Designing a nanobody against a Ruminococcus pyridoxamine 5'-phosphate oxidase family protein

An arginine sits in the middle of a short, lysine-rich helix on the target, a pyridoxamine 5'-phosphate oxidase family protein from Ruminococcus sp. YH-rum2234. That helix and its neighboring loops and strands form the site discussed here, and the binder is a 117-residue nanobody (VHH). All structures are computed, so read every effect on binding as a prediction and not a measurement.

Target sequence: MKEVYEFLKNCGTFYLATEENGQPHVRPFGAVCEFEGKLYIVTNNQKKVYRQMLKNGKVEICGMNNGKWIRVEGTVKEDLRREARVAMMENNTAALSSMYSVDDNLMTVLYFEGGTATIYSFTEEPKVIKM

Starting nanobody: QVQLVESGGGLVQSGDSLRLSCTASGRIEDILLIGWYRQAPGKRRELVADITYRGYLYYADSVKGRFTISRDNTKDTVYLQMNSLKPEDTAVYYCNAVLSPTRRDYWGKGTQVTVSS

Predicted complex (target, then binder):
Amino acid sequence: MKEVYEFLKNCGTFYLATEENGQPHVRPFGAVCEFEGKLYIVTNNQKKVYRQMLKNGKVEICGMNNGKWIRVEGTVKEDLRREARVAMMENNTAALSSMYSVDDNLMTVLYFEGGTATIYSFTEEPKVIKM
Amino acid sequence: QVQLVESGGGLVQSGDSLRLSCTASGRIEDILLIGWYRQAPGKRRELVADITYRGYLYYADSVKGRFTISRDNTKDTVYLQMNSLKPEDTAVYYCNAVLSPTRRDYWGKGTQVTVSS
């Protein structure tokens, strides 16, 4: 888990794929945290991507950094607890504090319930990490 | 395991208002999302507005500021107040609900909205 988190953190920007009625949708994301041994992402509860993940939690993340890339696939679930939002904010204060506050009724965090991360390069065997 | 019945569609002129209603029956306590899609001839069905089980609202950019979604106190009826209607709002409007735990979609039969210029 820490290796997956560190890889995504170091990408800066990564891309989250969701689906709606069989159609894939992809957009950039920039914030992650590790909380209670799980990988968390954050979104605005007024966004279409949030509805897509509520309807179908199967997602994939792709991020590239310095000639390597990661694919993280799994199912996401919303965490309703305040402490999860606090953990996200504390780990990403510079990026998030101008957009959200923990109690604004907009900030929404989701976590991967299991899943698989694979780190690729052009020169080495892929590294598989169970989440 | 829900049934959805729309009402309130019709023919109006540009600039007019309409209010659509969707009444849900069955296992309404299991609803994760409920709201409105629309489909114009030759176009894909698109999400217009919805409400999540936590009461969070979504609006498509094309309707933001003109349309308002709301849900009554019993949570069995959802309204779409459509103000400042434009010809491009012409479509069949469908009520949609997504239920836990299966996350299956349930759809109404749709109600026609036609906006003349």

Residues are numbered sequentially along each chain, not by an antibody scheme. Each candidate carries nanobody substitutions and is compared with the parent, the best design up to that point. The starting design has no reliable modeled placement on the target.

Candidate 1 makes Y53->F, Y56->P and Y58->F in CDR2, where the tyrosines have no dependable contacts. Set against the parent for predicted binding, the advantage goes to the parent. The candidate also lacks a reliable placement, so contacts cannot explain the difference.

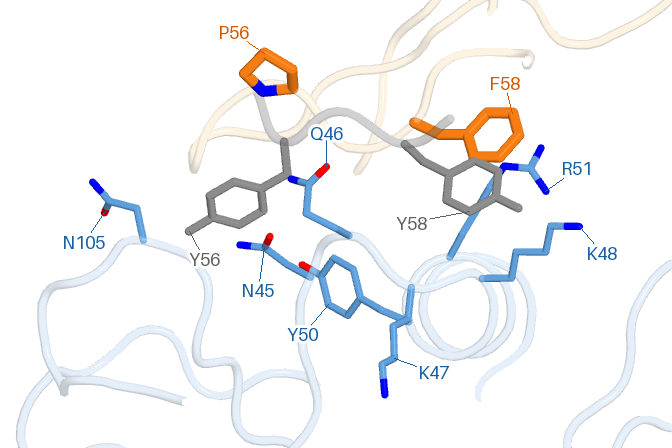
Y56->P and Y58->F near target N45, K48, Y50 and R51, with old side chains gray, new ones orange and target residues blue. Dashes in these pictures mark polar contacts in a single prediction; the discussion ignores those that don't recur across predictions.

Candidate 2 makes D50->S, removing a CDR2 charge with no assignable partner. Per the model, this probably lowers affinity. The complex remains uncertain and offers no structural reason.

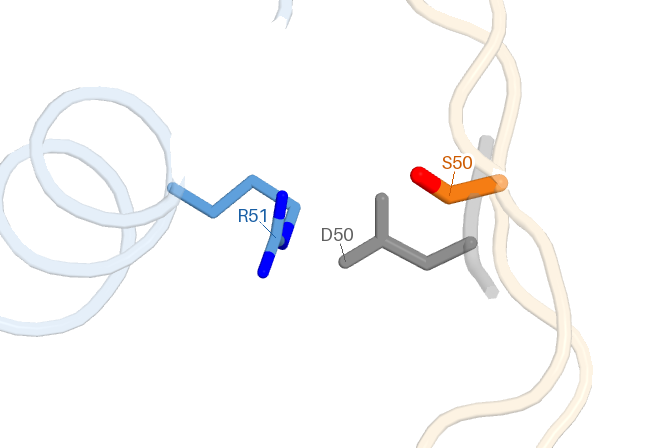
D50->S beside target R51.

Candidate 3 combines E29->S and L33->I in CDR1 with D105->Q in CDR3, none of which has an established contact. This variant is expected to bind far tighter than the parent, and it becomes the new parent. A credible complex appears: I33 rests against target R51, L54 and K55, Q105 grazes target N21 and K55, and S29 has no stable partner. The branched isoleucine may suit the hydrocarbon parts of those helix side chains, but the substitutions arrive together and none can take the credit alone.

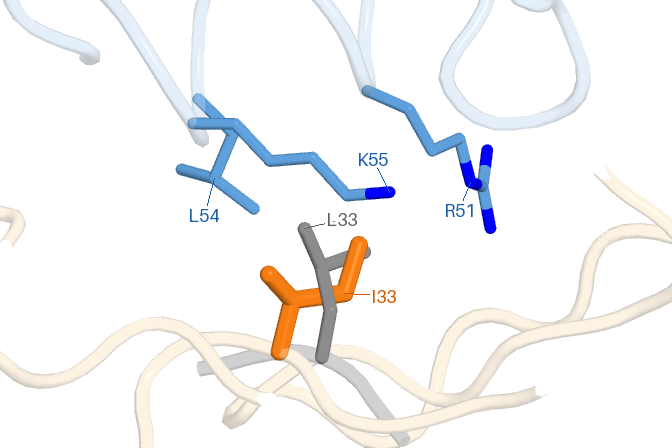
L33->I with target R51, L54 and K55.

Candidate 4 makes L32->I in CDR1 and Y53->D and R54->Q in CDR2. In the parent, L32 brushes target L54, Y53 hydrogen-bonds to target E78, and R54 lies against target L80. The predicted comparison favors the parent by a wide margin. The model can no longer place the nanobody reliably, which leaves the responsible substitution unidentified.

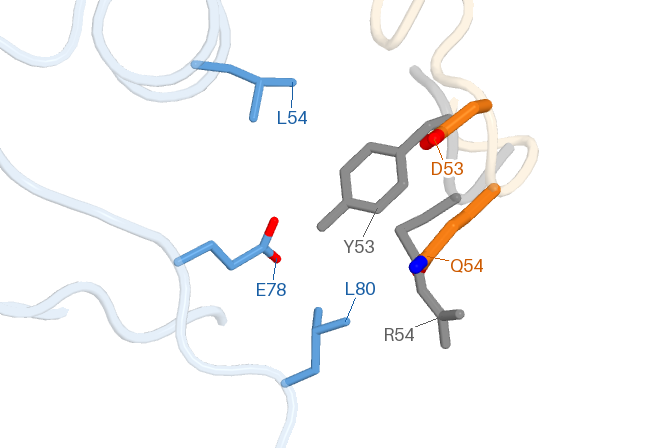
Y53->D and R54->Q overlaid on the parent's pose, near target L54, E78 and L80.

Candidate 5 makes L32->W, R54->F and Y58->F. L32 and R54 have the contacts just described, and CDR2's Y58 leans on target K48 and R51. The model suggests a steep drop in affinity, again with no trustworthy complex. A bulky tryptophan could crowd the helix, but that is a guess with so much changed at once.

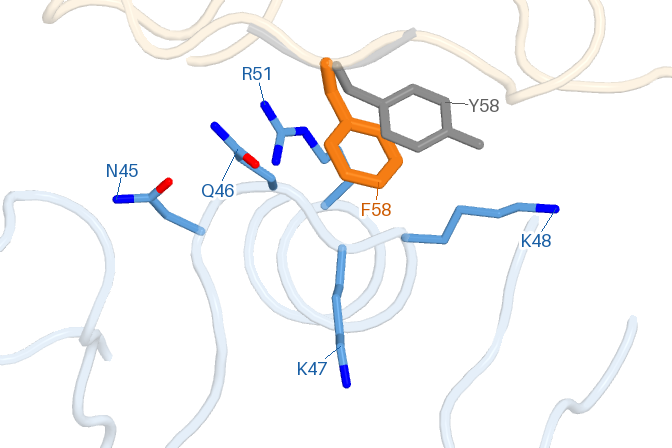
Y58->F overlaid on the parent's pose, near target K48 and R51.

Candidate 6 makes N96->D in CDR3, where the asparagine hydrogen-bonds to target K55. The variant is predicted to bind tighter and takes over as parent. D96 forms a salt bridge with that lysine, and nanobody Q105 gains a hydrogen bond to target N21. Aspartate is nearly the same shape as asparagine, so the likely benefit is a complementary charge added without extra bulk.

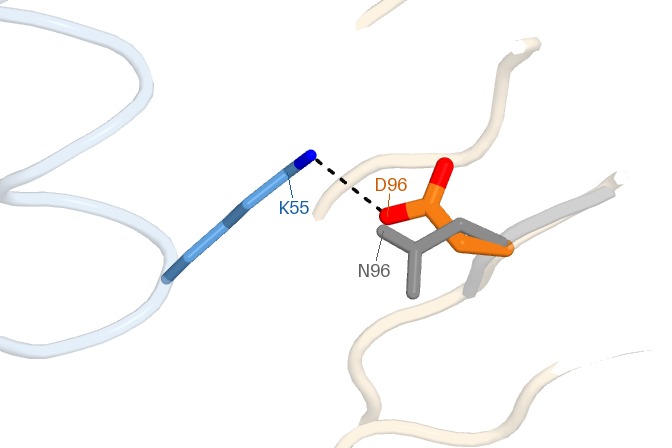
N96->D beside target K55.

Candidate 7 makes Y53->D, R54->Q and, in CDR3, P101->A. Y53 now touches target L54 as well as bonding to target E78, R54 lies against target L80, and P101 has no stable contact. On predicted binding, the advantage goes to the candidate, which becomes the parent.

Q54 keeps the contact with target L80, while D53 and A101 hold no partner. Nanobody L32 settles onto target L54 as T52 eases away, and hydrogen bonds from nanobody L57 and Q105 disappear. These contacts do not readily explain the gain. Candidate 4 has the same CDR2 pair, so its poor showing probably depends on L32->I or on the different residues at 96 and 101.

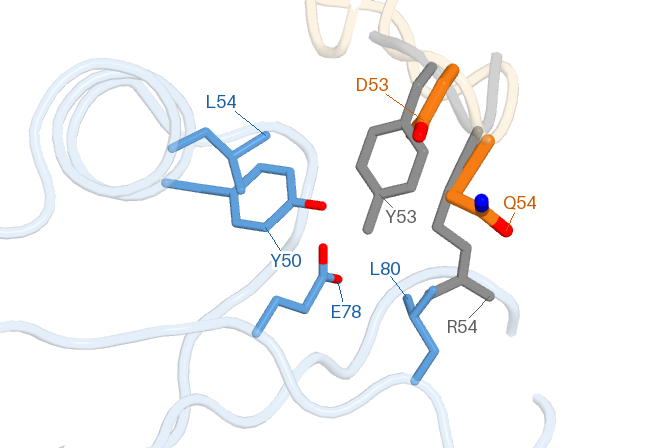
Y53->D and R54->Q near target Y50, L54, E78 and L80.

Candidate 8 makes D50->S, L57->I and Q105->I. D50 packs against target R51 and forms a salt bridge with it. CDR2's L57 skims target N45, Q46 and R51, and Q105 skims target N21 and K55. Per the model, affinity probably changes little, and the parent stays. The nanobody adopts a different pose, with S50 hydrogen-bonded to target R51, I105 against target K55 and I57 free. The new contacts may offset the lost salt bridge.

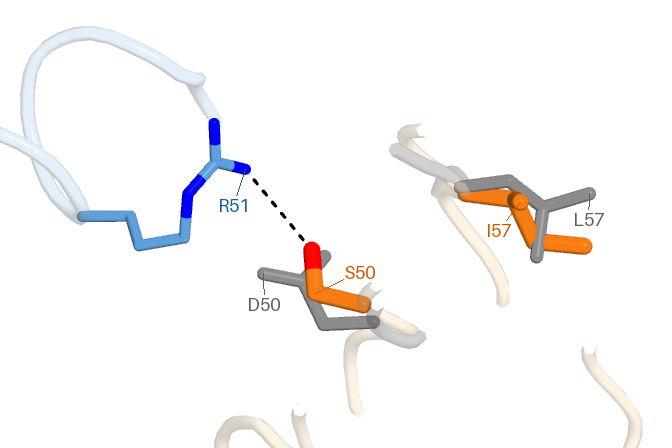
D50->S and L57->I near target R51, with the parent overlaid on the new pose.

Candidate 9 makes T52->S in CDR2 and D96->R and R103->K in CDR3. T52 lightly touches target Y50, R51 and L54, D96 pairs with target K55, and R103 hydrogen-bonds to the target backbone at M53, L54 and V76. The variant is expected to bind far more weakly and has no reliable placement. Putting a positive charge opposite the lysine is a plausible cause, as is losing arginine's broad hydrogen-bonding group at 103.

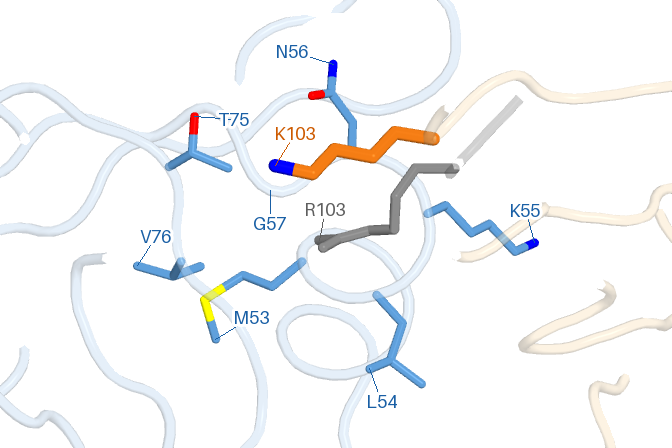
R103->K overlaid on the parent's pose, near target M53, L54 and V76.

Candidate 10 makes I33->L, Y56->F and L57->V. I33 sits against target R51 and K55, and L57 is peripheral. Y56 lies against target N45 and Y50, with a backbone hydrogen bond to target R51. The prediction strongly favors the parent. Yet the new residues keep those contacts, L33 also reaches target L54, and the only loss is nanobody R103's bond to target V76. That hardly accounts for so large a drop. The result fits a preference for isoleucine at 33, without proving one.

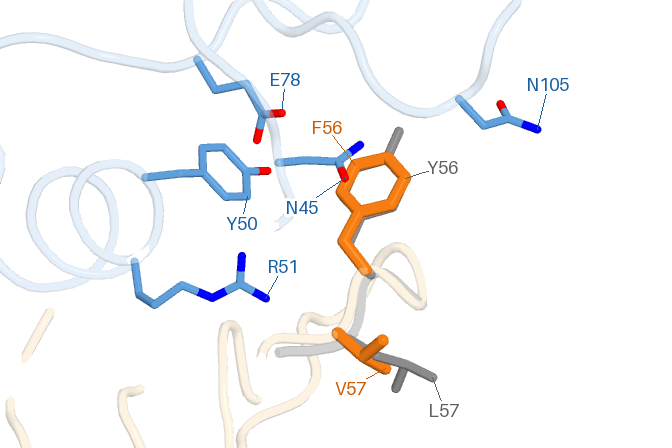
Y56->F and L57->V near target N45, Y50 and R51.

Candidate 11 makes V98->I in CDR3, where valine nestles against target K55. According to the model, this probably reduces affinity. I98 touches the same lysine and gains no new partner, so the extra carbon may simply fit less well.

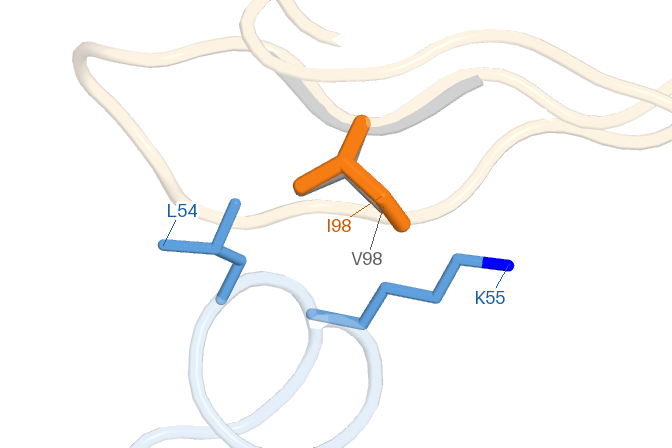
V98->I beside target L54 and K55.

Candidate 12 makes I31->F and L32->I in CDR1, along with D96->N. I31 has no stable contact, L32 rests on target L54, and D96 pairs with target K55. The variant is predicted to bind more weakly than the parent. F31 finds no partner, I32 keeps its contact, and N96 trades the salt bridge for a hydrogen bond. Nanobody T52 and L57 regain their earlier contacts, while R103 loses target V76. Undoing the charge pair from candidate 6 is the likeliest cause, though it is not isolated here.

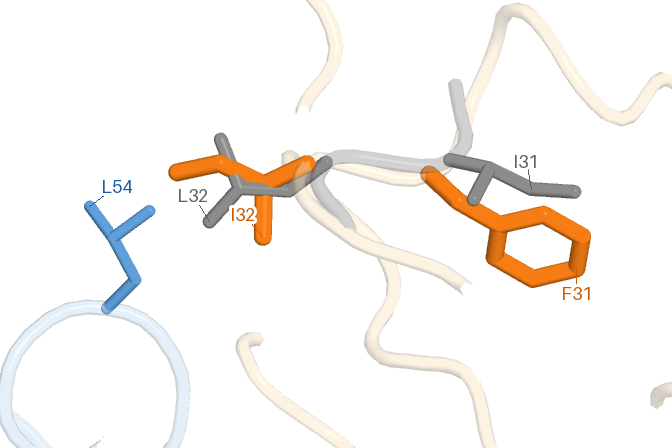
L32->I and I31->F near target L54.

Candidate 13 makes L57->R, replacing a leucine that only skims target N45, Q46 and R51. Predicted binding comes out roughly tied, and the parent stays. R57 makes a backbone hydrogen bond to target Q46, and nanobody framework residue L47 comes against target R51. These additions appear to bring little net benefit.

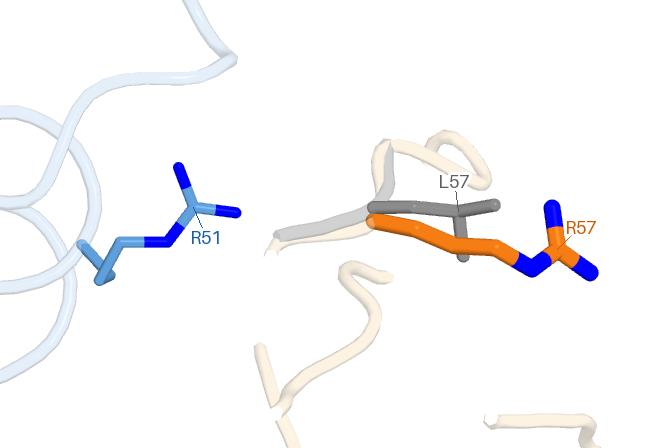
L57->R near target R51.

Candidate 14 makes L57->Y at the same lightly engaged position. The model indicates about the same affinity, so the parent is kept. Y57 merely brushes target Q46 and R51. With leucine, arginine and tyrosine faring alike, this side chain probably contributes little.

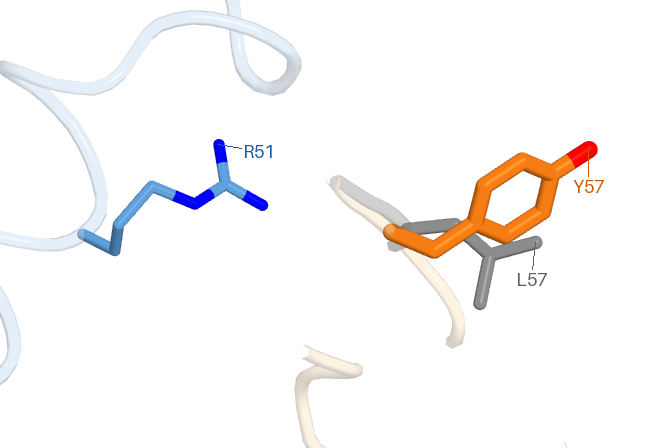
L57->Y near target R51.

Candidate 15 makes D96->N, A101->R and R104->K, all in CDR3. Of the old residues, only D96 has a steady partner, target K55. The variant is expected to bind more weakly. The pose shifts, leaving N96 and K104 unpartnered and R101 just reaching target L80. Nanobody L32 moves from target L54 to N45, and I33 leaves target K55. In the framework, Y37 gives up its bond to target E20 and leans on target K55, while L47 makes a backbone bond to target N21. The missing salt bridge may be what lets the nanobody slide, but the other substitutions could contribute.

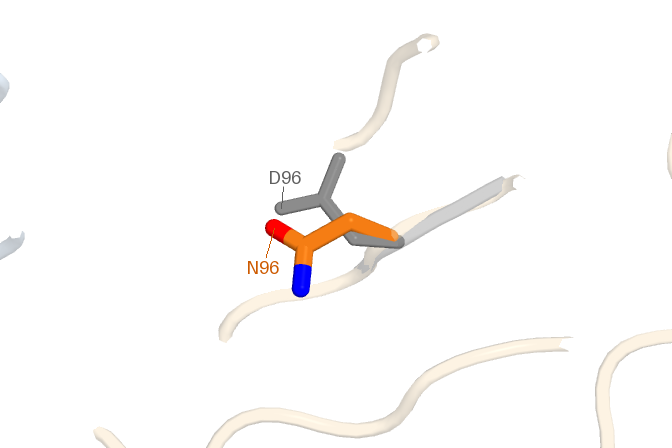
D96->N with the parent overlaid on the new pose and no target residue close enough to draw.

Candidate 16 makes R103->H, replacing the arginine that bonds to the target backbone at M53, L54 and V76. In predicted binding, the parent comes out ahead. H103 only grazes target L54 and K55, and a new salt bridge from nanobody D50 to target K55 does not compensate. Histidine is probably too short to reach the backbone carbonyls that arginine can engage.

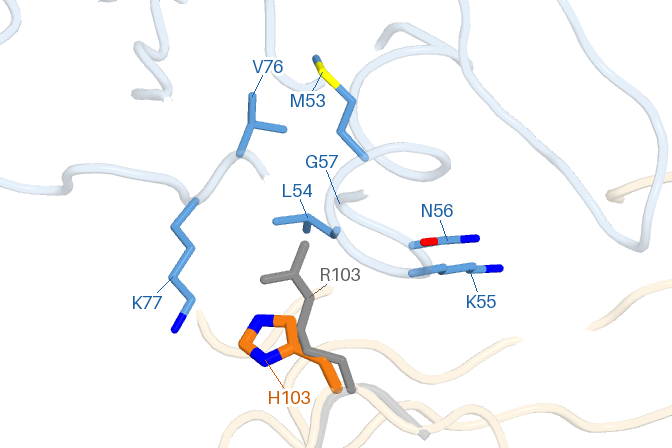
R103->H near target M53, L54, K55 and V76.

Candidate 17 makes D50->Y, Y58->R and V98->I. D50 pairs with target R51, Y58 leans on target K48 and R51, and V98 meets target K55. Per the model, affinity probably falls sharply, and no dependable complex remains. V98->I is already unfavorable alone. Replacing an acid with a bulky ring and adding arginine beside a positive patch plausibly compound the loss.

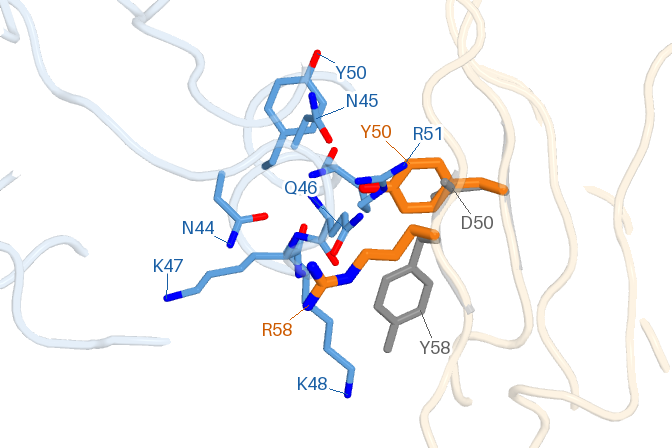
Y58->R and D50->Y overlaid on the parent's pose, near target K48, Y50 and R51.

Candidate 18 makes Y56->N, Y58->F and Q105->R. Y56 contacts target N45, Y50 and R51, Y58 rests on target K48 and R51, and Q105 grazes target N21 and K55. Variant and parent are predicted to bind about equally, and the parent stays.

N56 leaves target Y50 but adds hydrogen bonds to target N45 and R51. F58 preserves the tyrosine's packing, suggesting that the ring matters more than the hydroxyl. R105 bonds to target N21 but presses its positive charge close to target K55. Nanobody I33 also picks up target L54, and D50 forms a salt bridge with target K55. Gains and penalties may cancel.

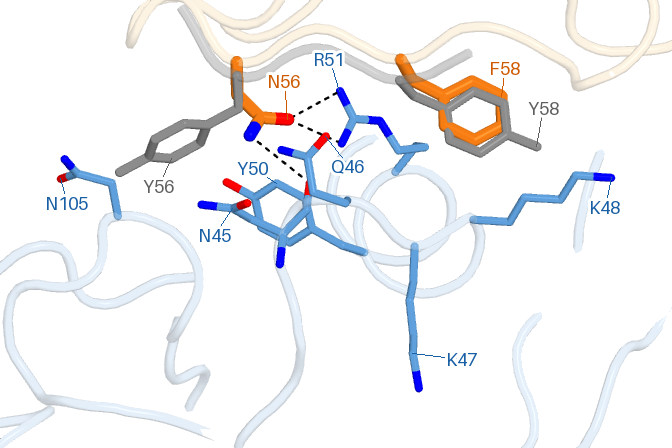
Y56->N and Y58->F near target N45, K48, Y50 and R51.

The best design overall is candidate 7, which carries E29->S, L33->I, Y53->D, R54->Q, N96->D, P101->A and D105->Q. It has a confidently modeled interface and is predicted to bind far better than the start.

Final nanobody: QVQLVESGGGLVQSGDSLRLSCTASGRISDILIIGWYRQAPGKRRELVADITDQGYLYYADSVKGRFTISRDNTKDTVYLQMNSLKPEDTAVYYCDAVLSATRRQYWGKGTQVTVSS

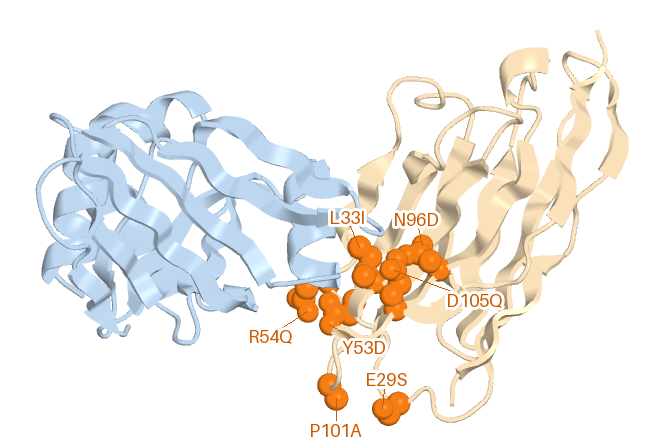
The final complex, with the target pale blue, the nanobody pale orange and side chains that differ from the start as orange spheres.

The predictions favor a binder that meets the target's R51 and K55 with both negative charge and close packing. Single substitutions give the firmest evidence: aspartate over asparagine at nanobody position 96, opposite target K55; valine over isoleucine at 98, against the same lysine; and arginine over histidine at 103, reaching the target backbone at M53, L54 and V76. Less directly, the models support D50 pairing with target R51, I33 across target R51 and K55, L32 on target L54, and an aromatic ring at 58 against target K48 and R51.

Around this core, nanobody Y56 covers target N45 and Y50, and Q54 meets target L80. Framework Y37 hydrogen-bonds to target E20 and K55, and W107 rests on target N21, though neither nanobody residue is varied. Nanobody position 57 tolerates quite different side chains, and 56 may accept a small polar one. The predictions argue against removing the acid at 96, shortening 103 or enlarging 98, and, more tentatively, against large rings at 32 or 50 and positive charge at 58 or 96, where the nanobody faces an already positive helix.